# A nanobody against the helical face of a stress-response barrel protein

How does a binder grip a surface that is largely charged? This site mixed acids, lysines and an arginine with small hydrophobic patches. Charged groups are costly to strip of water, so a partner must offer them polar interactions or pack against their hydrocarbon stems. The target was a stress-response A/B barrel domain-containing protein from Leotiomyceta, possibly just one domain of it.

Target sequence: MAPIERITMFKIPNEADRDRVLEQYKVLAKTATKDGKPYITTMAFGPTIPDPRNKGFNLAVKMTFASLDDMKYYDTECDAHKALKAVVGPVKEDIVSAYFESLV

Starting nanobody: QVQLQESGGGLVQAGSSLRLACAATGSTSSLYMMGWYRQAPGKQRGMVAIIYDDGIAVYADSVKGRFTISRDNAKNTVYLQMNSLKPEDTATYYCHAVQGDSSSYYDEIEVYWGQGTQVTVSS

Every structure and every conclusion about binding here came from computational prediction, with nothing measured. Numbering runs sequentially along each chain, following no antibody scheme.

In the starting model, the nanobody's CDR3 lay along the target helix spanning Asp19 to Thr31. CDR1 and CDR2 met the same helix, with the binder's Asp54 forming a salt bridge to the target's Arg20. The binder's framework residues Gln44 and Met47 reached the target's Tyr73 and Ala83, respectively. A script chose mutations in the nanobody, and each candidate was compared with the best so far, the working design.

## CDR1 and CDR3 along the charged helix

The first candidate, Tyr32Asn + Tyr106Trp, weakened the modelled interaction. Tyr32 in CDR1 had packed against the target's Glu23, while Tyr106 in CDR3 only grazed Lys26 and Pro47. The variant could not be placed reliably on the target. Losing the ring at position 32 may have mattered, although the larger ring at 106 could also have been responsible.

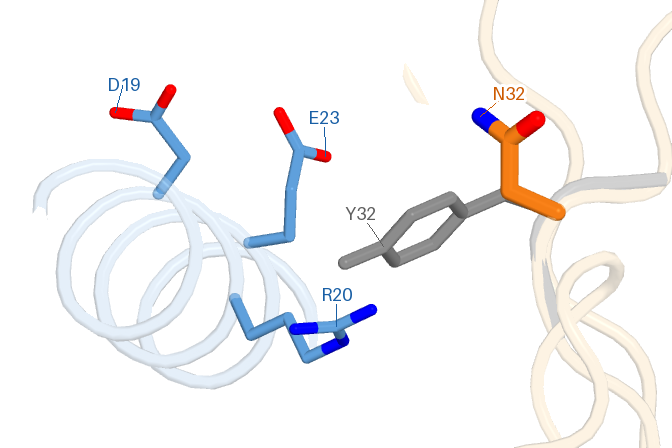
Tyr32Asn overlaid on the earlier pose near the target's Asp19, Arg20 and Glu23, with the old side chain gray, the new one orange and target residues blue. These views use one predicted model apiece and draw its polar contacts as dashes; the discussion ignores those that don't recur across predictions.

Ser102His + Ile109Tyr, both in CDR3, came out behind in the prediction. Ser102 had only brushed the target's Glu23, but Ile109 packed against Lys26, Val27 and Lys30, and its backbone hydrogen-bonded to Lys30. No dependable binding geometry emerged. An aliphatic side chain suits a valine flanked by lysine stems, and tyrosine perhaps fitted that space poorly.

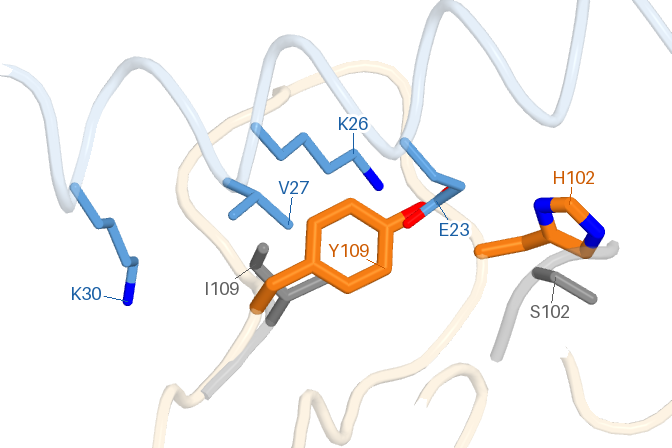
Ser102His + Ile109Tyr overlaid on the earlier pose, with the target's Glu23, Lys26, Val27 and Lys30.

With Tyr105Trp + Ile109Leu, predicted binding was weaker. Tyr105 in CDR3 had rested on the target's Asp19, Leu22 and Pro47, with a backbone hydrogen bond to Lys26. Both replacements preserved hydrophobic character, yet the arrangement of the complex became uncertain, suggesting that shape mattered at one or both positions.

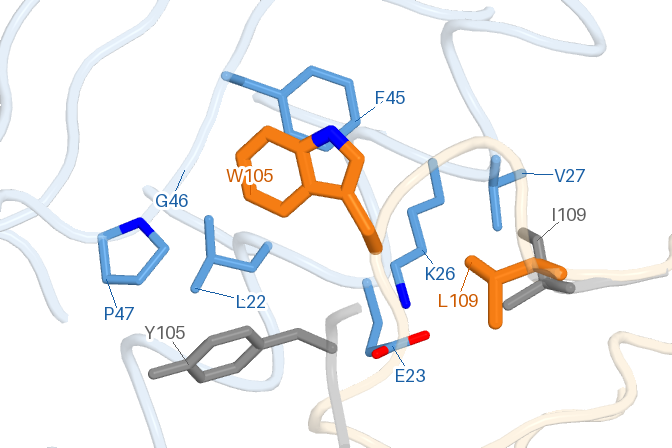
Tyr105Trp + Ile109Leu overlaid on the earlier pose, with target residues including Leu22, Lys26, Val27 and Pro47.

Ser102Gly + Ser104Asn strengthened the modelled interaction and became the working design. The serines had lightly touched the target's Glu23 and Lys26, respectively. Afterwards Gly102 also skimmed Asp19, and Asn104 also skimmed Glu23. Such faint contacts hardly explained the gain, though glycine and asparagine both tolerate unusual backbone angles and may have eased the CDR3 turn.

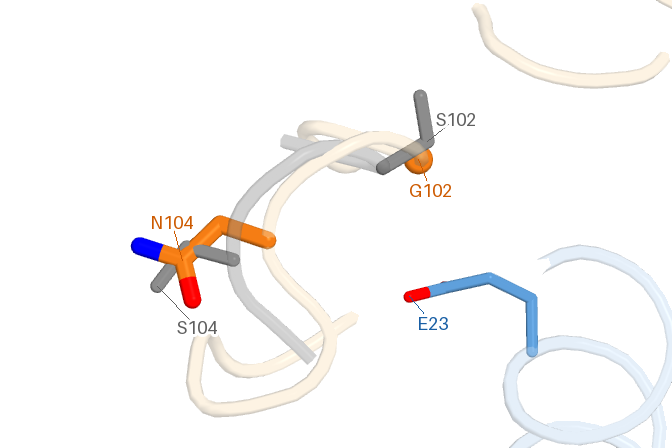
Ser102Gly + Ser104Asn beside the target's Glu23.

## The surface around Arg20 and Gln24

The predicted effect of Met33Glu + Ile50Leu was strongly negative. The binder's Met33 in CDR1 and Ile50 in CDR2 had both grazed the target's Gln24, and Ile50 also grazed Val87. The variant had no trustworthy docking position. Those light contacts gave little explanation, but a partly buried charge or altered packing within the nanobody was possible.

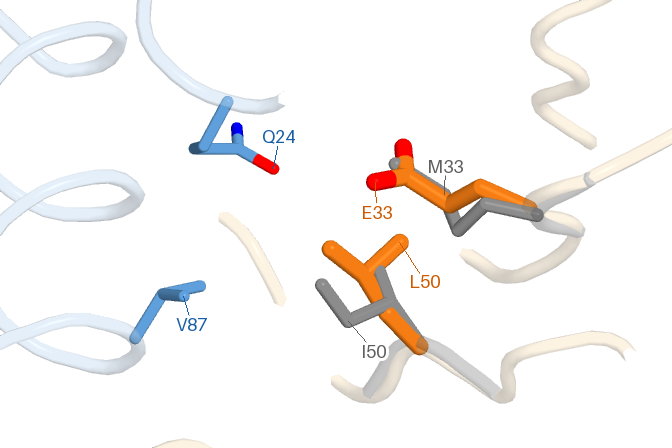
Met33Glu + Ile50Leu overlaid on the earlier pose, near the target's Gln24 and Val87.

Tyr52Glu + Ile109Val was expected to be a much weaker binder. Tyr52 in CDR2 had packed on the target's Arg20, a favorable partner for an aromatic ring. Glutamate could in principle pair with arginine, but the complex was left unresolved. Since valine also shortened the side chain facing Lys26, Val27 and Lys30, either mutation could have done the damage.

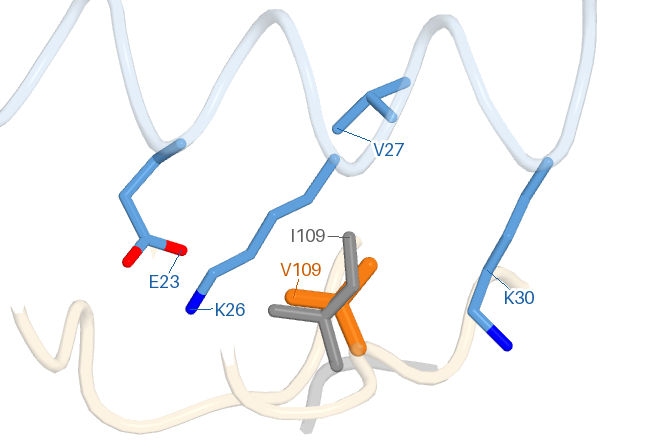
Ile109Val overlaid on the earlier pose, facing the target's Glu23, Lys26, Val27 and Lys30.

Tyr32Trp + Asp101Gly came out ahead in the prediction and was carried forward. Where tyrosine had packed on the target's Glu23, the broader Trp32 covered Arg20 as well. Position 101 in CDR3 stayed in light contact with Glu23, but glycine removed a negative charge near that acid. Elsewhere, the binder's Tyr52 gained a hydrogen bond to Gln24, the Gly102 backbone bonded to Glu23, and Gln44 packed on Tyr73. Broader packing and reduced repulsion were both plausible contributors.

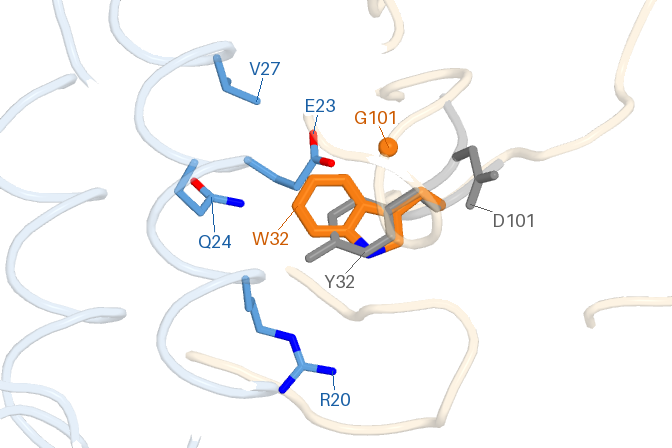
Tyr32Trp + Asp101Gly with the target's Arg20, Glu23, Gln24 and Val27.

## The lysine patch and the CDR2 contacts

Asn104Asp + Ile109Gln made predicted binding much weaker and left no convincing placement on the target. Asn104 had sat loosely by the target's Glu23 and Lys26, so aspartate could have met repulsion as well as attraction. Glutamine at 109 introduced a polar amide where isoleucine had covered Val27 and the lysine stems, probably a poor exchange.

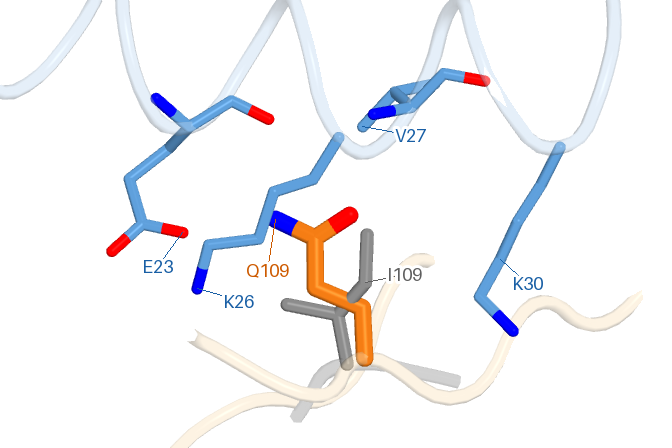
Ile109Gln overlaid on the earlier pose, with the target's Glu23, Lys26, Val27 and Lys30.

For Met33Gln + Tyr52Trp, the predicted effect was negative. Gln33 turned a glancing contact with the target's Gln24 into a hydrogen bond. Trp52 still packed on Arg20 and reached Val87, but lacked tyrosine's bond to Gln24. Three other parts of the binder lost their hold: Gln44 stopped packing on Tyr73, Val58 stopped packing on Val87, and Gly102 lost its backbone bond to Glu23. The local gains apparently came at the expense of the wider fit.

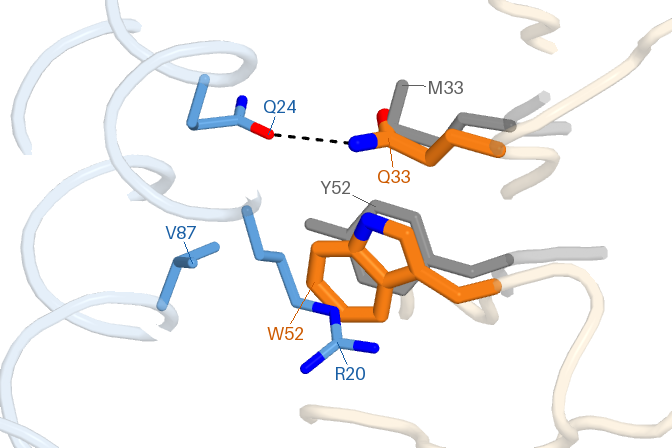
Met33Gln + Tyr52Trp beside the target's Arg20, Gln24 and Val87.

Tyr52Gln + Val111Trp fell far behind in the prediction, with no credible bound structure. Glutamine could still offer hydrogen bonds but had no ring to lay on the target's Arg20. In CDR3, Val111 had packed on Lys30, and the much larger tryptophan may have crowded that contact.

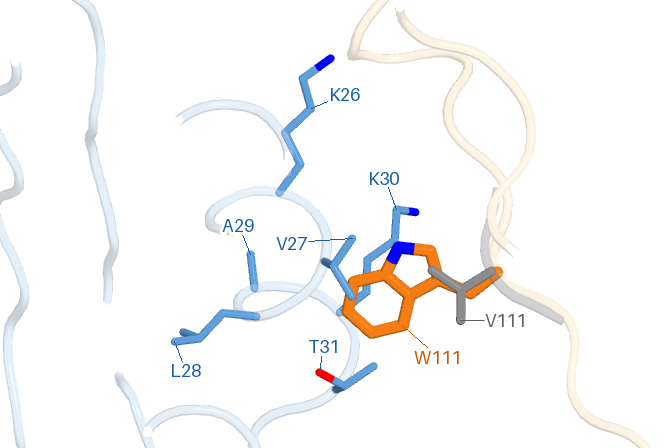
Val111Trp overlaid on the earlier pose, beside the target stretch from Lys26 to Thr31.

## The aromatic contacts and their neighbors

The modelled interaction became much weaker with Tyr52Arg + Tyr105Ser, and the binder's position could not be established. Arginine brought a positive charge toward the target's Arg20. Serine removed the ring spanning Asp19, Leu22 and Pro47, at a position whose backbone had by then bonded to both Glu23 and Lys26. Either change was a plausible cause.

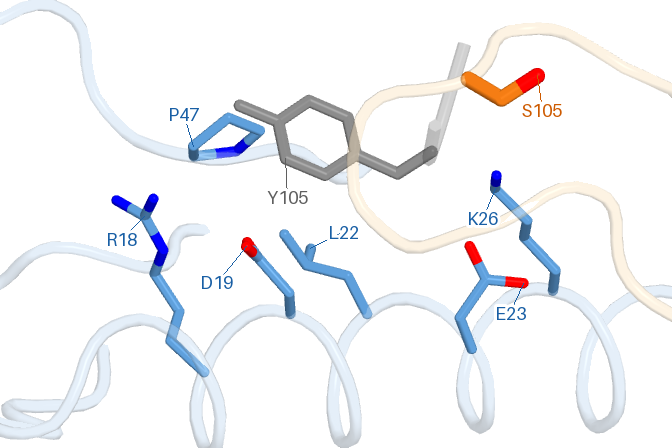
Tyr105Ser with target residues including Asp19, Leu22, Lys26 and Pro47.

Gly102Ser + Tyr105Ser was also expected to bind much more weakly. It restored the original serine where the glycine backbone had bonded to the target's Glu23, and again removed the ring at 105. No reliable complex resulted. Because the starting design had accommodated Ser102, the missing ring was the likelier cause, though this was not isolated.

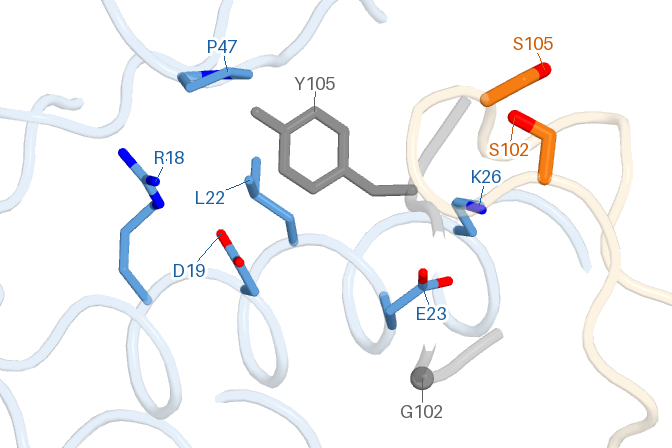
Gly102Ser + Tyr105Ser overlaid on the earlier pose, near the target's Asp19, Leu22, Glu23, Lys26 and Pro47.

Met33His + Tyr52Ser had a large negative effect on predicted binding, leaving the docking uncertain. Histidine placed a rigid ring where flexible methionine had brushed the target's Gln24. Serine was probably too short to reproduce either tyrosine's packing on Arg20 or its hydrogen bond to Gln24.

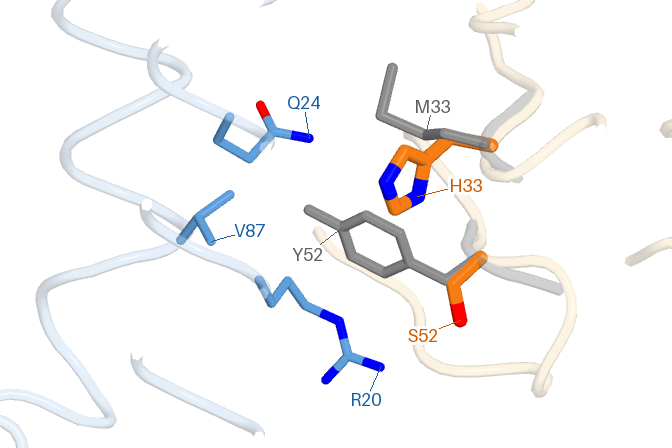
Met33His + Tyr52Ser overlaid on the earlier pose, with the target's Arg20, Gln24 and Val87.

Asp54Tyr + Ile109Arg came out far behind in the prediction, without a well-defined complex. Tyrosine removed the CDR2 charge that had paired with the target's Arg20, while arginine put a positive charge where isoleucine had packed on Lys26, Val27 and Lys30. Both changes seemed electrostatically unfavorable, and their costs could not be separated.

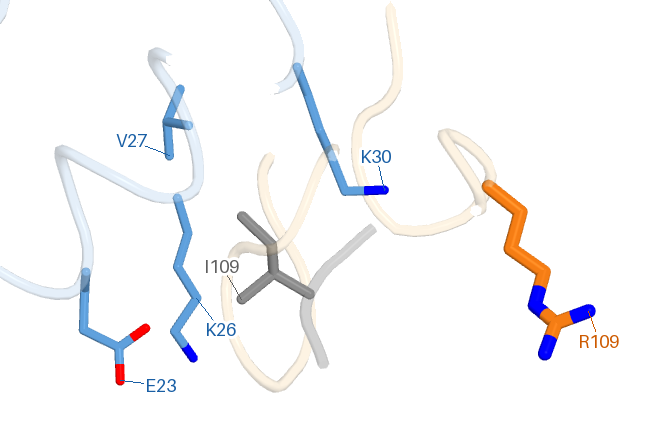
Ile109Arg overlaid on the earlier pose, facing the target's Glu23, Lys26, Val27 and Lys30.

Predicted binding was much weaker for Trp32Ile + Tyr52Leu. Both rings had packed on the target's Arg20, with Trp32 also covering Glu23 and Tyr52 bonding to Gln24. The aliphatic replacements yielded no secure placement, which suggested that hydrophobicity alone could not substitute for flat aromatic faces here.

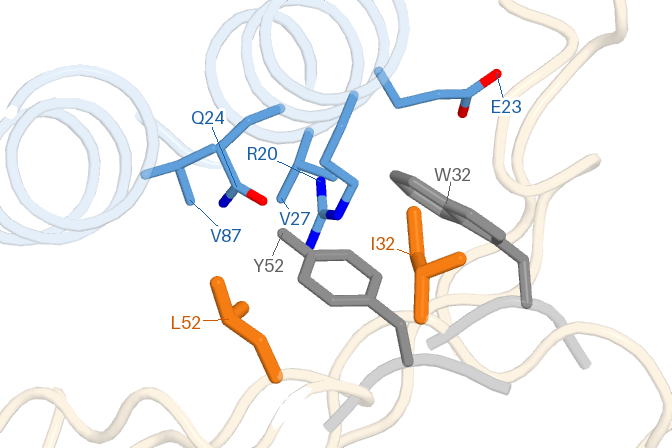
Trp32Ile + Tyr52Leu with the target's Arg20, Glu23, Gln24, Val27 and Val87.

## The rim of CDR2 and the CDR3 loop

Val58Ile + Glu108Pro was expected to be a stronger binder and became the working design. In CDR2, Val58 had packed on the target's Ala86 and Val87, whereas Ile58 packed only on Ala86. Position 108 in CDR3 made no persistent target contact before or after, and the binder's Tyr105 lost its backbone bond to Glu23. The contacts therefore did not explain the gain. Proline may have stiffened the loop in a useful shape.

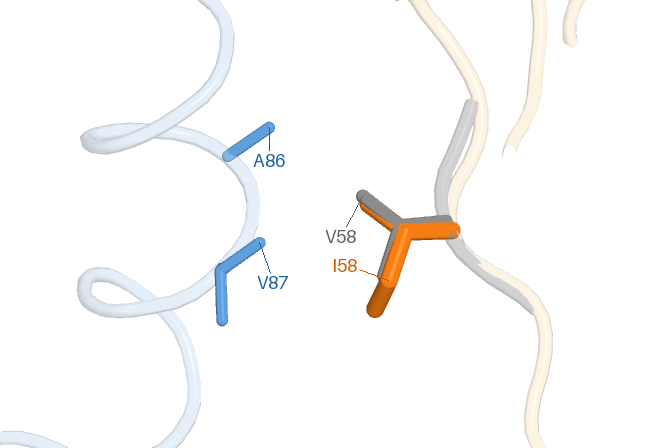
Val58Ile beside the target's Ala86 and Val87.

Ile56Val + Tyr105Ser greatly weakened the modelled interaction. Position 56 in CDR2 just grazed the target's Arg20 with either side chain. Ser105 kept the backbone bond to Lys26 and some packing on Leu22, but no longer packed on Asp19 or Pro47. The binder's Trp32 also lost its packing on Gln24, and Gly102 its bond to Glu23. This suggested that the tyrosine ring had helped seat the neighboring loops, although the valine's share remained unknown.

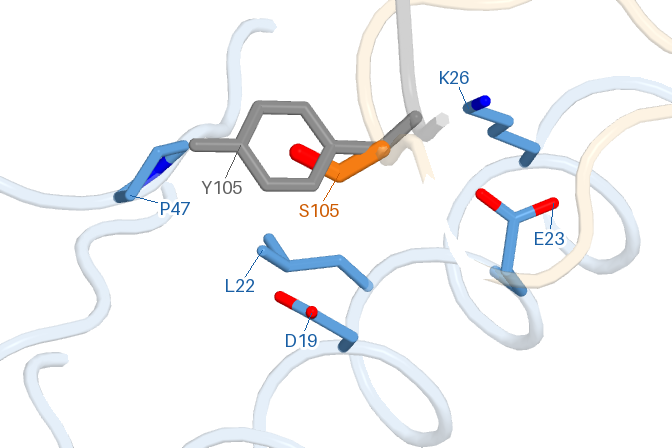
Tyr105Ser with the target's Asp19, Leu22, Glu23, Lys26 and Pro47.

## The interface as a whole

The best design carried Tyr32Trp + Val58Ile + Asp101Gly + Ser102Gly + Ser104Asn + Glu108Pro. Its predicted binding was much stronger than that of the starting nanobody, although the modelled interface was only moderately certain.

Final nanobody: QVQLQESGGGLVQAGSSLRLACAATGSTSSLWMMGWYRQAPGKQRGMVAIIYDDGIAIYADSVKGRFTISRDNAKNTVYLQMNSLKPEDTATYYCHAVQGGGSNYYDPIEVYWGQGTQVTVSS

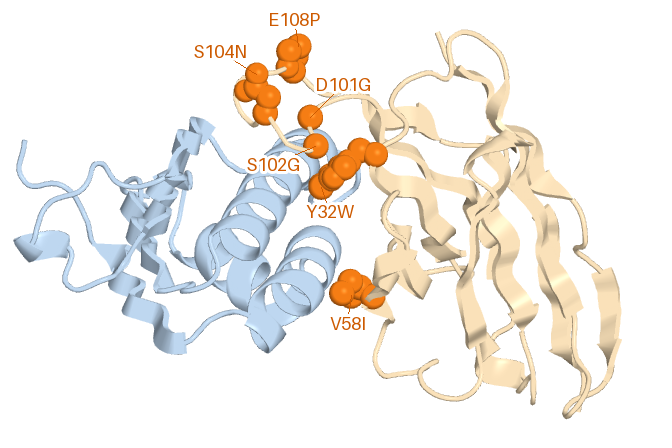
The final complex, with the target pale blue, the binder pale orange and side chains that differ from the start as orange spheres.

What did this target want? Mutations always came in pairs, so preferences at single positions remained inferences. The predictions favored aromatic residues against the charged helix: the binder's Trp32 on Glu23 and Gln24, Tyr52 on Arg20 with a hydrogen bond to Gln24, and Tyr105 across Asp19, Leu22 and Pro47. The binder's Asp54 supplied the countercharge for Arg20.

Aliphatic side chains served the other patches. The binder's Ile109, Val98 and Val111 covered the region around the target's Val27 and Lys30, while Met47 and Ile58 met Ala83 and Ala86. Framework Gln44 added hydrogen bonds to the target's Tyr73 and the backbone of Glu77. CDR3 used its own backbone to bond to Glu23, Lys26 and Lys30, and the favored loop had glycines at 101 and 102, asparagine at 104 and proline at 108.

The predictions argued against shrinking the binder's aromatic contacts, enlarging Tyr52 or Tyr105 to tryptophan, and placing like charges near the target's Arg20 or lysines. Every candidate that replaced Met33, Tyr52, Tyr105 or Ile109 came out behind in the prediction, even when the substitution looked conservative.